Changing an antibody against a DUF3194 protein

The only proline in the DUF3194 domain-containing protein of Ignisphaera aggregans sits in a short loop between a helix and a strand. These three elements and a second loop form the site considered here, and the binder is an antibody Fv. All structures and binding outcomes below come from computation, not measurement.

Target sequence: MKSGKTLNLDLNKIHVDDLAQLTHIIEDEIVKYLNEVLGPRLTDCNITIGAEIKGEELVISVDVEVKAYFTDNVSLEAMLDSALRRAFDVVERHLTRYRISSEHVADSSKSSNSNSR

Starting antibody: VH: DVQLQESGPSLVKPSQTLSLTCSVTGDSISRFQWSWIRKFPGNRLEYMGYVTMIGTAYYNPSLKSRISITRDTSKNQYYLDLNSVTTEDTATYYCANINPDYWGQGTLVTVSA VL: DIVLTQSPATLSVTPGNSVSLSCRASQSVGSYLHWYQQKSHESPRLLIKAASTRASGIPSRFSGSGSGTDFTLSINSVETEDFGMYFCQQILNRNVTFGGGTKLEIK

Computed backbone of the complex, before any changes:
């Protein structure tokens, strides 16, 4: 699933090191959320993140595989969706430093993608 | 298959720091969460804490000020440091994954003057 | 802390007979409870996960039941290789705890 937002970013301010930092932020927030929900029940997690600038867009793709012990009706898909929303909220706040100042044309968006096992 | 092996000293003096290494083979430590568990004389087990896929750690509150669990992903190893040990810390120490399906063989550490 | 109380502390049994081991939690842990076996000179082995699911390779004579605060490990027709220590463990939260153990020994 994919969604996009218009964040009014100056993409010229975003460099390779910044993209790498964004991927670390996303990974950290996903693992933190999964530990808040599952704790020791979380047994295996494999996260793959790509971040790149394509034309006038910052594109972030995330693939998450999770294994855990469940004996109740916790939806892994719903949990992963919540983890991703939280991670992108943090990224969005981090990206505010790259916003185009007042009265400029909005140009750029980010998008997200998720996988569940 | 994942295999775990503890290594470190078998004898530590009181007030010193007990330092152990768990060497992991068969998979990357970055995929799982890893724990230390100890068994006292008299067969009581204590869960000491674990380190997550991103290197953060959570500790048993009874040990909180004395314990550190860290890792080195380039060596595929994770570590236990237990400060200010006393004879009451004499135990067999195990490394294990978070929900211990995989255990090391255990290493006896004696704390004695 | 969630305290797990195992009873009896020692259980003597003639091989071929069946036994039940008890684990009681000081507060509800749902079904987030594991059972381990530890024989002399070996590392612990997972027997039952999530209160009632046998781990891979565990003989069908082992079964687990219960939820909430009261849990039972049953061994139908005990074999000589079953003697040793049995521990319950709760994994509800990050402060993981073990029970004090039950020693299963030959009568």
């Amino acid at each position: 699933m994919k969604s996009g937002k218009t964040l009014n970013l100056d993409l010229n301010k975003i460099h390779v090191d910044d993209l790498a930092q964004l991927t670390h932020i996303i990974e950290d927030e996903i693992v933190k959320y999964l530990n808040e929900v599952l704790g020791p029940r979380l047994t295996d997690c494999n996260i793959t993140i790509g971040a790149e600038i394509k034309g006038e867009e910052l594109v972030i793709s995330v693939d998450v595989e999770v294994k855990a012990y469940f004996t109740d009706n916790v939806s892994l898909e719903a949990m992963l969706d919540s983890a991703l929303r939280r991670a992108f909220d943090v990224v969005e706040r981090h990206l505010t430093r790259y916003r185009i100042s007042s009265e400029h044309v909005a140009d750029s968006s980010k998008s997200s993608n998720s996988n569940s096992r | 298959d994942v295999q775990l092996q503890e290594s470190g000293p078998s004898l530590v003096k009181p007030s010193q720091t007990l330092s152990l290494t768990c060497s992991v083979t068969g998979d990357s430590i970055s995929r799982f969460q890893w724990s230390w568990i100890r068994k006292f004389p008299g067969n009581r087990l204590e869960y000491m804490g674990y380190v997550t896929m991103i290197g953060t750690a959570y500790y048993n509150p009874s040990l909180k000020s004395r314990i550190s669990i860290t890792r080195d992903t380039s060596k595929n190893q994770y570590y236990l440091d237990l400060n200010s040990v006393t004879t009451e810390d004499t135990a067999t120490y195990y490394c294990a994954n978070i929900n211990p399906d995989y255990w090391g063989q255990g290493t006896l550490v004696t704390v004695s003057a | 802390d969630i305290v797990l109380t195992q009873s009896p502390a020692t259980l003597s049994v003639t091989p071929g007979n069946s036994v039940s081991l008890s684990c009681r939690a000081s507060q509800s842990v749902g079904s987030y409870l594991h059972w381990y076996q530890q024989k002399s000179h070996e590392s612990p082995r997972l027997l039952i996960k999530a209160a009632s699911t046998r781990a891979s390779g565990i003989p069908s004579r082992f079964s687990g039941s219960g939820s909430g605060t009261d849990f039972t490990l049953s061994i139908n027709s005990v074999e000589t290789e079953d003697f040793g220590m049995y521990f319950c463990q709760q994994i509800l939260n990050r402060n993981v705890t073990f029970g004090g153990g039950t020693k299963l020994e030959i009568k």

Numbering runs sequentially along each chain, without an antibody numbering scheme. Antibody residues are marked heavy-chain or light-chain, and unmarked residues are the target's. Each step is compared with the parent sequence, the best design up to that point.

The first step changes heavy-chain threonine 52 to asparagine in CDR-H2 and light-chain arginine 94 to leucine in CDR-L3. Predicted binding is about the same, and the parent sequence stays. The threonine rests against Val31, whereas the asparagine only grazes Asn35. The leucine, like the arginine, hardly meets the target. Heavy-chain Gln33 and Tyr50 lose their hydrogen bonds to Asn35 but gain contacts with Gly39 and Pro40 respectively, which may compensate.

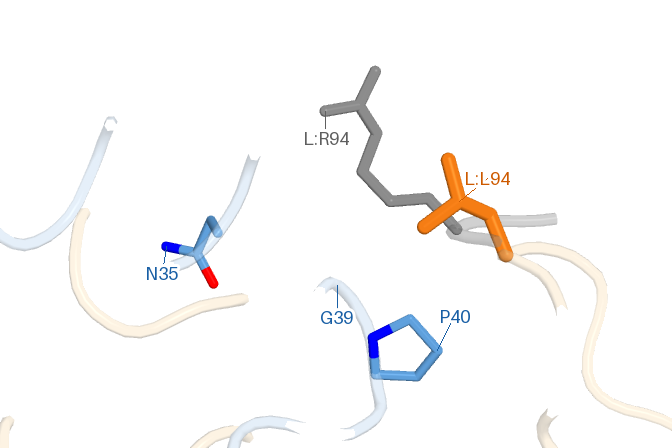
Light-chain arginine 94 to leucine, with the old side chain gray, the new one orange, and target Asn35, Gly39 and Pro40 blue. Here and below, any dashes link polar atoms that lie close in one sampled model; the text goes by what most predictions agree on, which may be fewer bonds.

Changing heavy-chain arginine 31 to isoleucine in CDR-H1, together with heavy-chain isoleucine 54 to valine in CDR-H2, is predicted to strengthen binding. The arginine's salt bridge with Asp44 gives way to a backbone-to-backbone hydrogen bond with Cys45 and packing against Asn46. The valine keeps the helix contacts with Glu27, Asp28 and Val31, and heavy-chain Met53 now reaches Val31 too. Closer pairing with the strand is a plausible cause, though neither change can be credited alone. Both are carried forward.

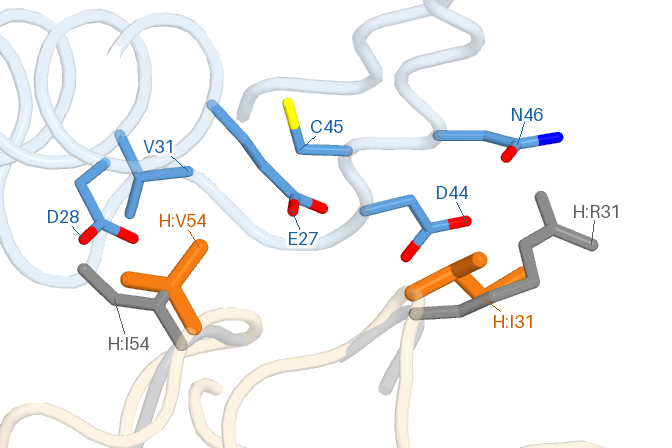
Heavy-chain arginine 31 to isoleucine and isoleucine 54 to valine, with target Glu27, Asp28, Val31, Asp44, Cys45 and Asn46.

In CDR-L1, light-chain tyrosine 32 to arginine is predicted to weaken binding greatly and is discarded. The tyrosine lies against Arg41 and hydrogen-bonds to it and to Asp72. Its replacement reaches Phe70 and Asn73 but brings a positive charge close to Arg41, and that repulsion probably outweighs the new contacts.

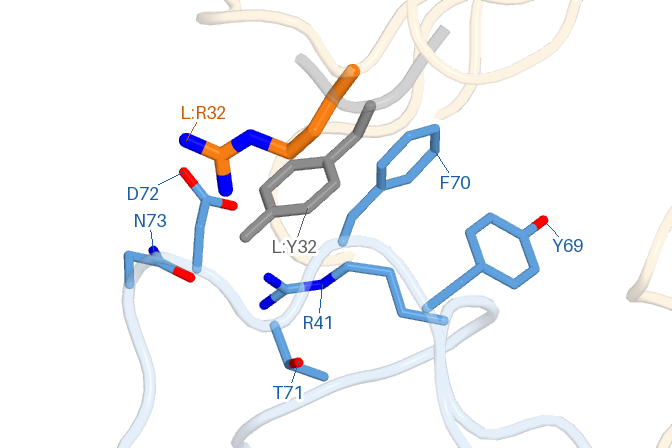
Light-chain tyrosine 32 to arginine, with target Arg41, Phe70, Asp72 and Asn73.

Heavy-chain methionine 53 to asparagine, in CDR-H2, sharply weakens predicted binding, so methionine stays. Its flexible, nonpolar side chain spans helix and strand, touching Val31, Leu42, Asp44 and Cys45. The shorter, polar asparagine only brushes Val31 and Cys45, and heavy-chain Ile31 loses its hold on the strand. The methionine appears both to fill a hydrophobic patch and to steady its neighbors.

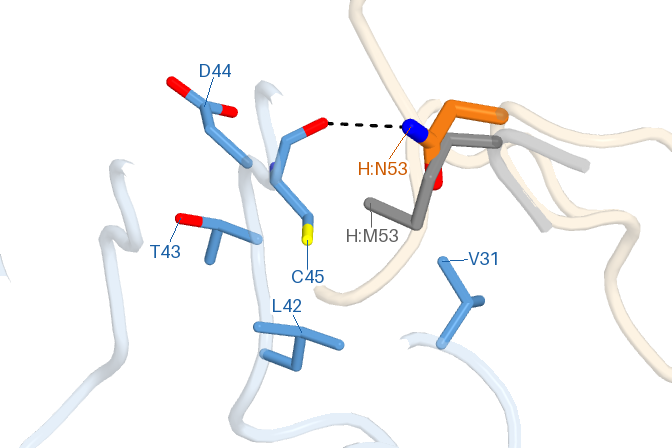
Heavy-chain methionine 53 to asparagine, with target Val31, Leu42, Asp44 and Cys45.

The next step, heavy-chain phenylalanine 32 to tyrosine in CDR-H1, is predicted to strengthen binding and enters the parent sequence. Both rings lie against Asp44, and no hydrogen bond to the target appears for the added hydroxyl. Elsewhere, some packing against Thr43 and Tyr69 is lost. The contacts do not explain the gain.

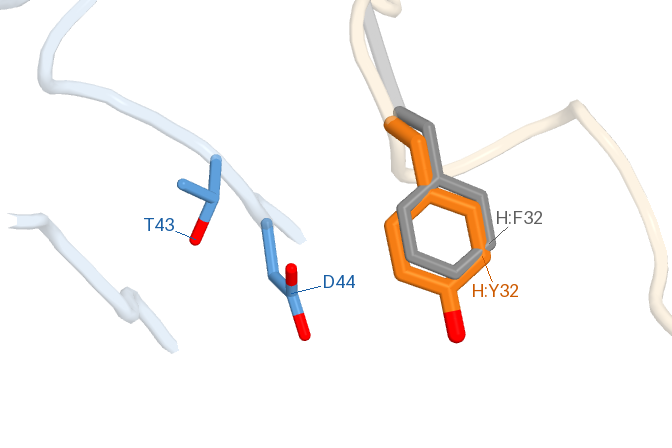
Heavy-chain phenylalanine 32 to tyrosine, with target Thr43 and Asp44.

At the same position, heavy-chain tyrosine 32 to lysine strengthens predicted binding further and is adopted. Lysine preserves the packing against Asp44 and adds a salt bridge to it. The likely advantage is that its hydrocarbon stem can stand in for the ring while its charged tip complements the carboxylate.

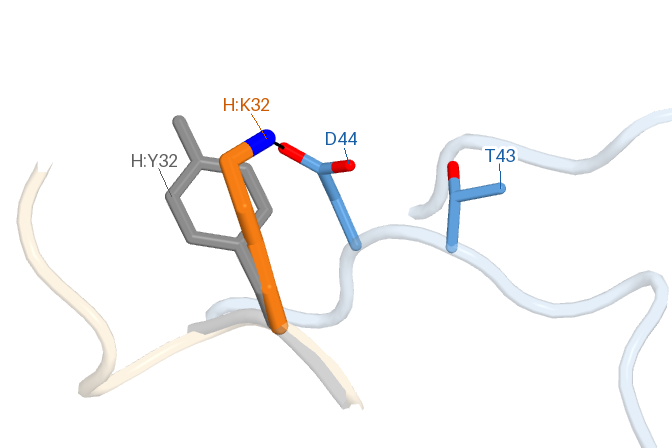
Heavy-chain tyrosine 32 to lysine, with target Thr43 and Asp44.

Changing heavy-chain tyrosine 50 to threonine, in CDR-H2, is predicted to weaken binding and is not kept. The tyrosine hydrogen-bonds to Asn35 on the helix. Threonine also carries a hydroxyl but seems too short to deliver it, and makes no lasting contact with the target. Heavy-chain Gln33 also stops packing against Leu42.

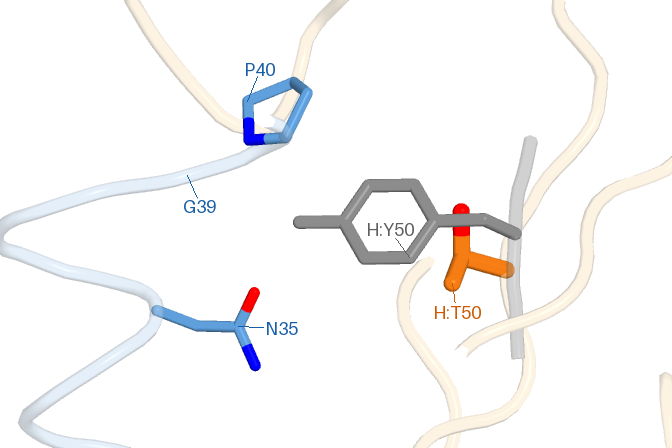
Heavy-chain tyrosine 50 to threonine, with target Asn35, Gly39 and Pro40.

In CDR-H3, heavy-chain asparagine 99 to tyrosine leaves predicted binding essentially level, and the parent sequence stands. The asparagine hydrogen-bonds to the backbone of Pro40 and leans on Tyr69. The tyrosine keeps only the second contact, suggesting that the bond is worth little or that the ring makes up for it.

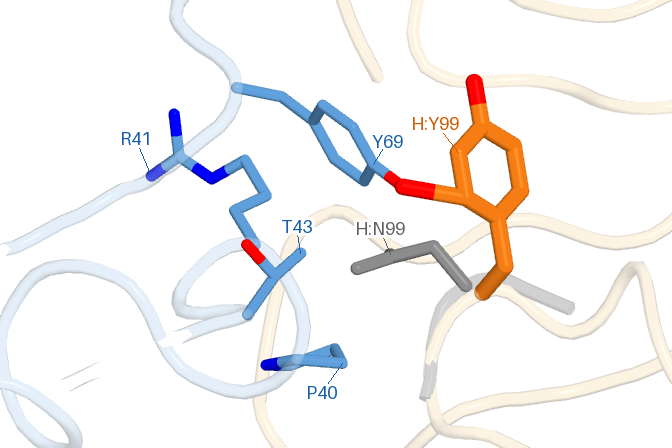
Heavy-chain asparagine 99 to tyrosine, with target Pro40, Arg41, Thr43 and Tyr69.

Heavy-chain glutamine 33 to tyrosine, in CDR-H1, is next combined with light-chain tyrosine 32 to arginine. The pair is predicted to weaken binding severely and is dropped. In the parent sequence, the glutamine hydrogen-bonds to Asn35 and the Leu42 backbone, while the light-chain tyrosine engages Arg41 and Thr71. The variant cannot be placed reliably on the target, so its contacts are unknown. Since the light-chain change is very costly alone, the heavy-chain change's share is unclear.

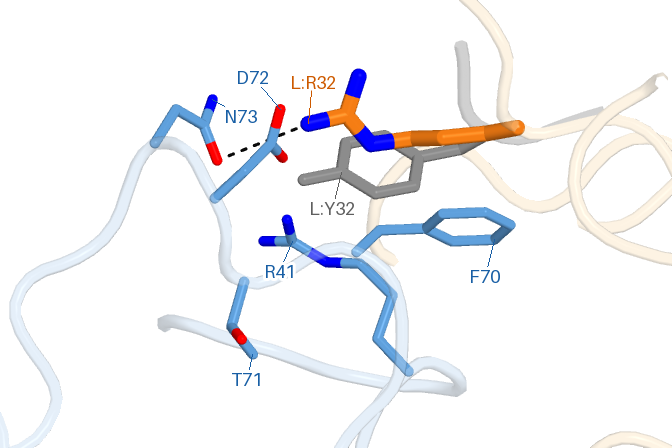
Light-chain tyrosine 32 to arginine, with target Arg41, Phe70, Thr71, Asp72 and Asn73.

With heavy-chain tyrosine 50 changed to serine, predicted binding weakens greatly, and tyrosine is retained. Like threonine, serine loses the bond to Asn35 and finds no stable partner. Neighboring antibody residues also lose packing against Val31, Asn35 and Leu42, and heavy-chain Asp27 approaches the like-charged Asp44. Despite new hydrogen bonds to Gly39 and Tyr69, this wider disturbance may explain why the smaller serine costs more.

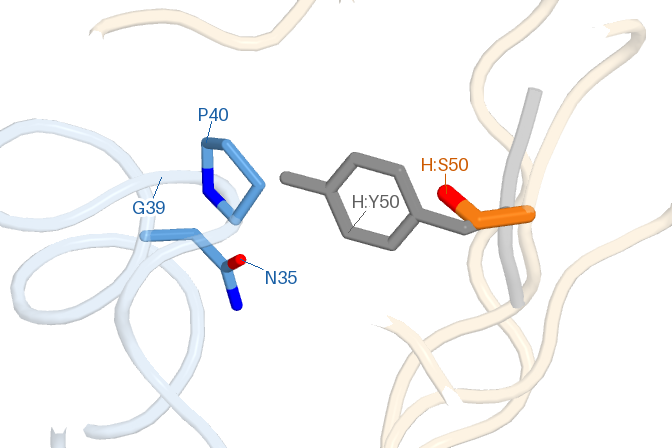
Heavy-chain tyrosine 50 to serine, with target Asn35, Gly39 and Pro40.

Heavy-chain asparagine 99 to glutamate makes no appreciable difference to predicted binding and is not adopted. The bond to the Pro40 backbone disappears, as expected for a carboxylate with no hydrogen to donate. Glutamate packs against Thr43 as well as Tyr69, apparently an even exchange.

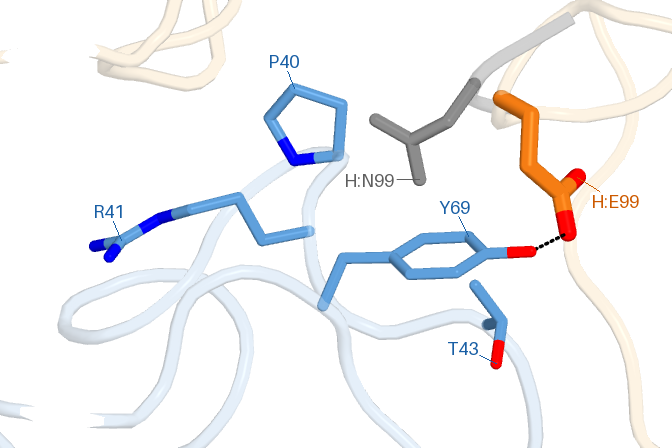
Heavy-chain asparagine 99 to glutamate, with target Pro40, Arg41, Thr43 and Tyr69.

Back in CDR-H2, heavy-chain tyrosine 58 to serine is predicted to weaken binding, and the parent sequence is kept. The ring covers Asn35, whereas serine has no consistent contact with the target. The lost surface seems to matter more than the contacts other residues gain with Gly39 and Pro40.

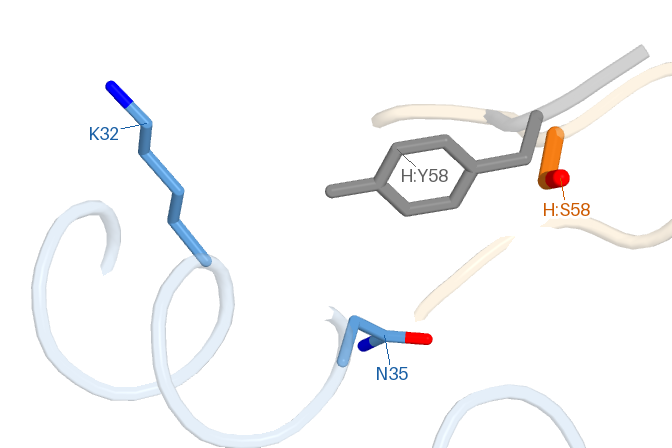
Heavy-chain tyrosine 58 to serine, with target Lys32 and Asn35.

Changing heavy-chain glutamine 33 to serine is predicted to weaken binding markedly, so glutamine remains. Its amide can both donate and accept hydrogen bonds, and it links Asn35 to the backbone of Leu42 while packing against that leucine. Serine is probably too short to bridge helix and loop, although the modelled complex is too uncertain to show this.

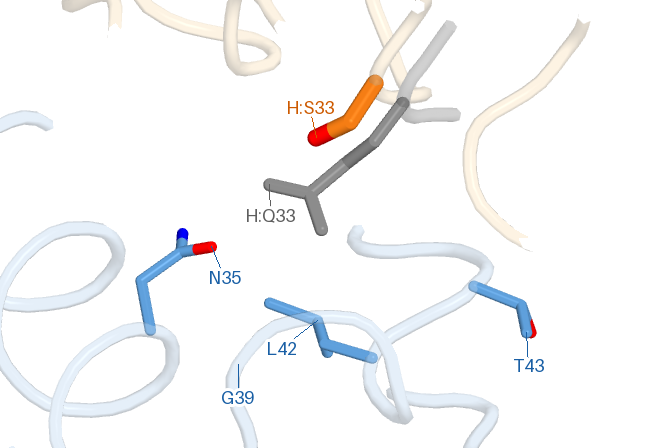
Heavy-chain glutamine 33 to serine, with target Asn35, Gly39, Leu42 and Thr43.

After heavy-chain isoleucine 98 is changed to valine in CDR-H3, predicted binding is much as before, and isoleucine stays. Valine, one carbon smaller, still sits against Pro40 but no longer reaches Thr43. That second contact appears to contribute little.

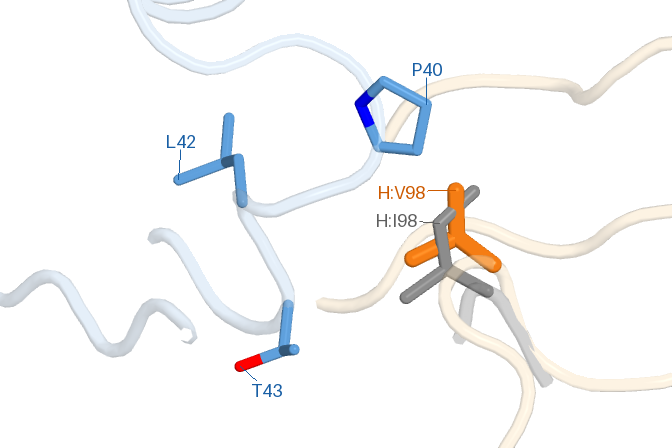
Heavy-chain isoleucine 98 to valine, with target Pro40, Leu42 and Thr43.

Heavy-chain valine 54 to phenylalanine weakens predicted binding by a wide margin and is set aside. Valine rests on Glu27 and Val31. The ring keeps Val31 and extends to Leu42, Cys45 and Ile47, but heavy-chain Gln33 and Tyr50 lose their bonds to Asn35, and heavy-chain Thr52 leaves Val31. The extra bulk seems to gain its contacts by displacing the surrounding interface.

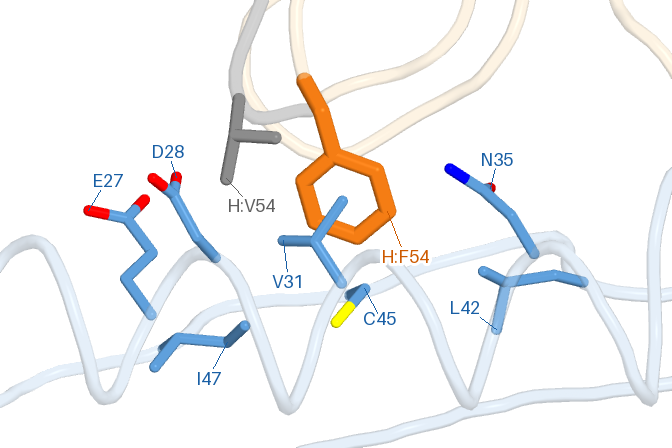
Heavy-chain valine 54 to phenylalanine, with target Glu27, Val31, Asn35, Leu42, Cys45 and Ile47.

Heavy-chain asparagine 99 to serine is predicted to leave binding about unchanged, and the parent sequence holds. Serine trades the hydrogen bond to the Pro40 backbone for one to Tyr69, against which it also packs. Aromatic, acidic and small polar residues thus fare alike here, all keeping contact with Tyr69.

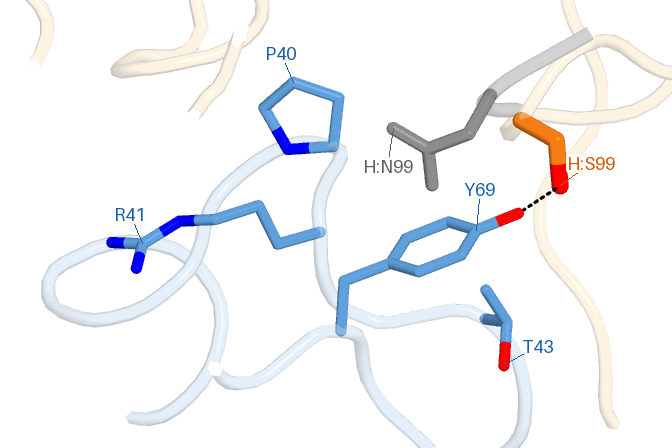
Heavy-chain asparagine 99 to serine, with target Pro40, Arg41, Thr43 and Tyr69.

Together, heavy-chain isoleucine 31 to serine and heavy-chain valine 54 to tyrosine are predicted to weaken binding greatly, and neither is kept. Serine preserves the backbone bond with Cys45 but loses the packing against Asn46. Tyrosine meets Asp28 and Lys32 in place of Glu27 and Val31. Both hydrogen bonds to Asn35 vanish, and heavy-chain Asp27 nears Asp44. Crowding by the ring would match the phenylalanine result, but this step does not separate the two changes.

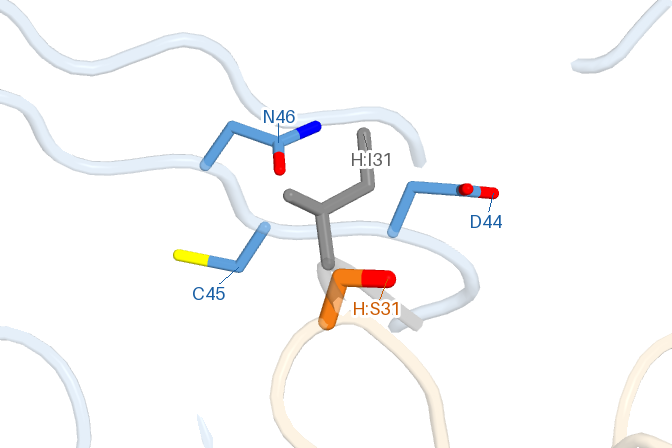
Heavy-chain isoleucine 31 to serine, with target Asp44, Cys45 and Asn46.

The best design overall carries three heavy-chain changes from the start: arginine 31 to isoleucine, phenylalanine 32 to lysine and isoleucine 54 to valine. It is predicted to bind far more strongly than the starting antibody, and its interface is modelled with confidence.

Final antibody: VH: DVQLQESGPSLVKPSQTLSLTCSVTGDSISIKQWSWIRKFPGNRLEYMGYVTMVGTAYYNPSLKSRISITRDTSKNQYYLDLNSVTTEDTATYYCANINPDYWGQGTLVTVSA VL: DIVLTQSPATLSVTPGNSVSLSCRASQSVGSYLHWYQQKSHESPRLLIKAASTRASGIPSRFSGSGSGTDFTLSINSVETEDFGMYFCQQILNRNVTFGGGTKLEIK

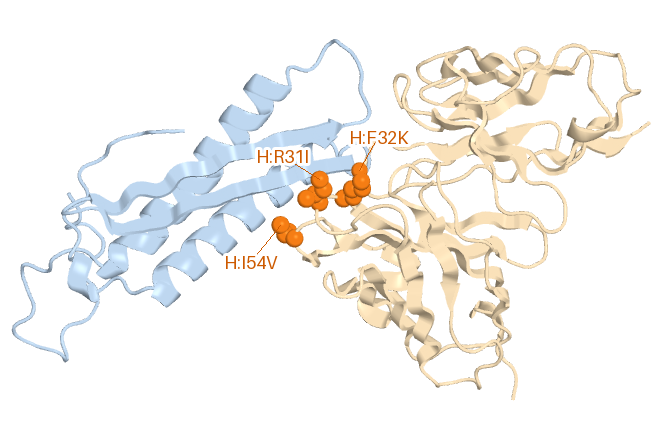
The whole final complex, with the target pale blue, the antibody pale orange and side chains that differ from the start as orange spheres.

Along the target's strand, the predictions favor a backbone bond from heavy-chain Ile31 to Cys45 and a long, positively charged side chain, heavy-chain Lys32, at Asp44. Between strand and helix they favor the nonpolar reach of heavy-chain Met53, with the compact heavy-chain Val54 beside it. Around Asn35 they prefer the bridging amide of heavy-chain Gln33 and the rings of heavy-chain Tyr50 and Tyr58. The shape of these side chains probably matters along with their hydrogen bonds, since one variant loses both bonds to Asn35 at no evident cost.

At the proline loop, the predictions favor light-chain Tyr32 against Arg41, accept either isoleucine or valine at heavy-chain position 98 against Pro40, and allow considerable freedom at heavy-chain position 99. They disfavor a positive charge facing Arg41, an aromatic ring at heavy-chain position 54, and short polar replacements at heavy-chain positions 33, 50, 53 and 58.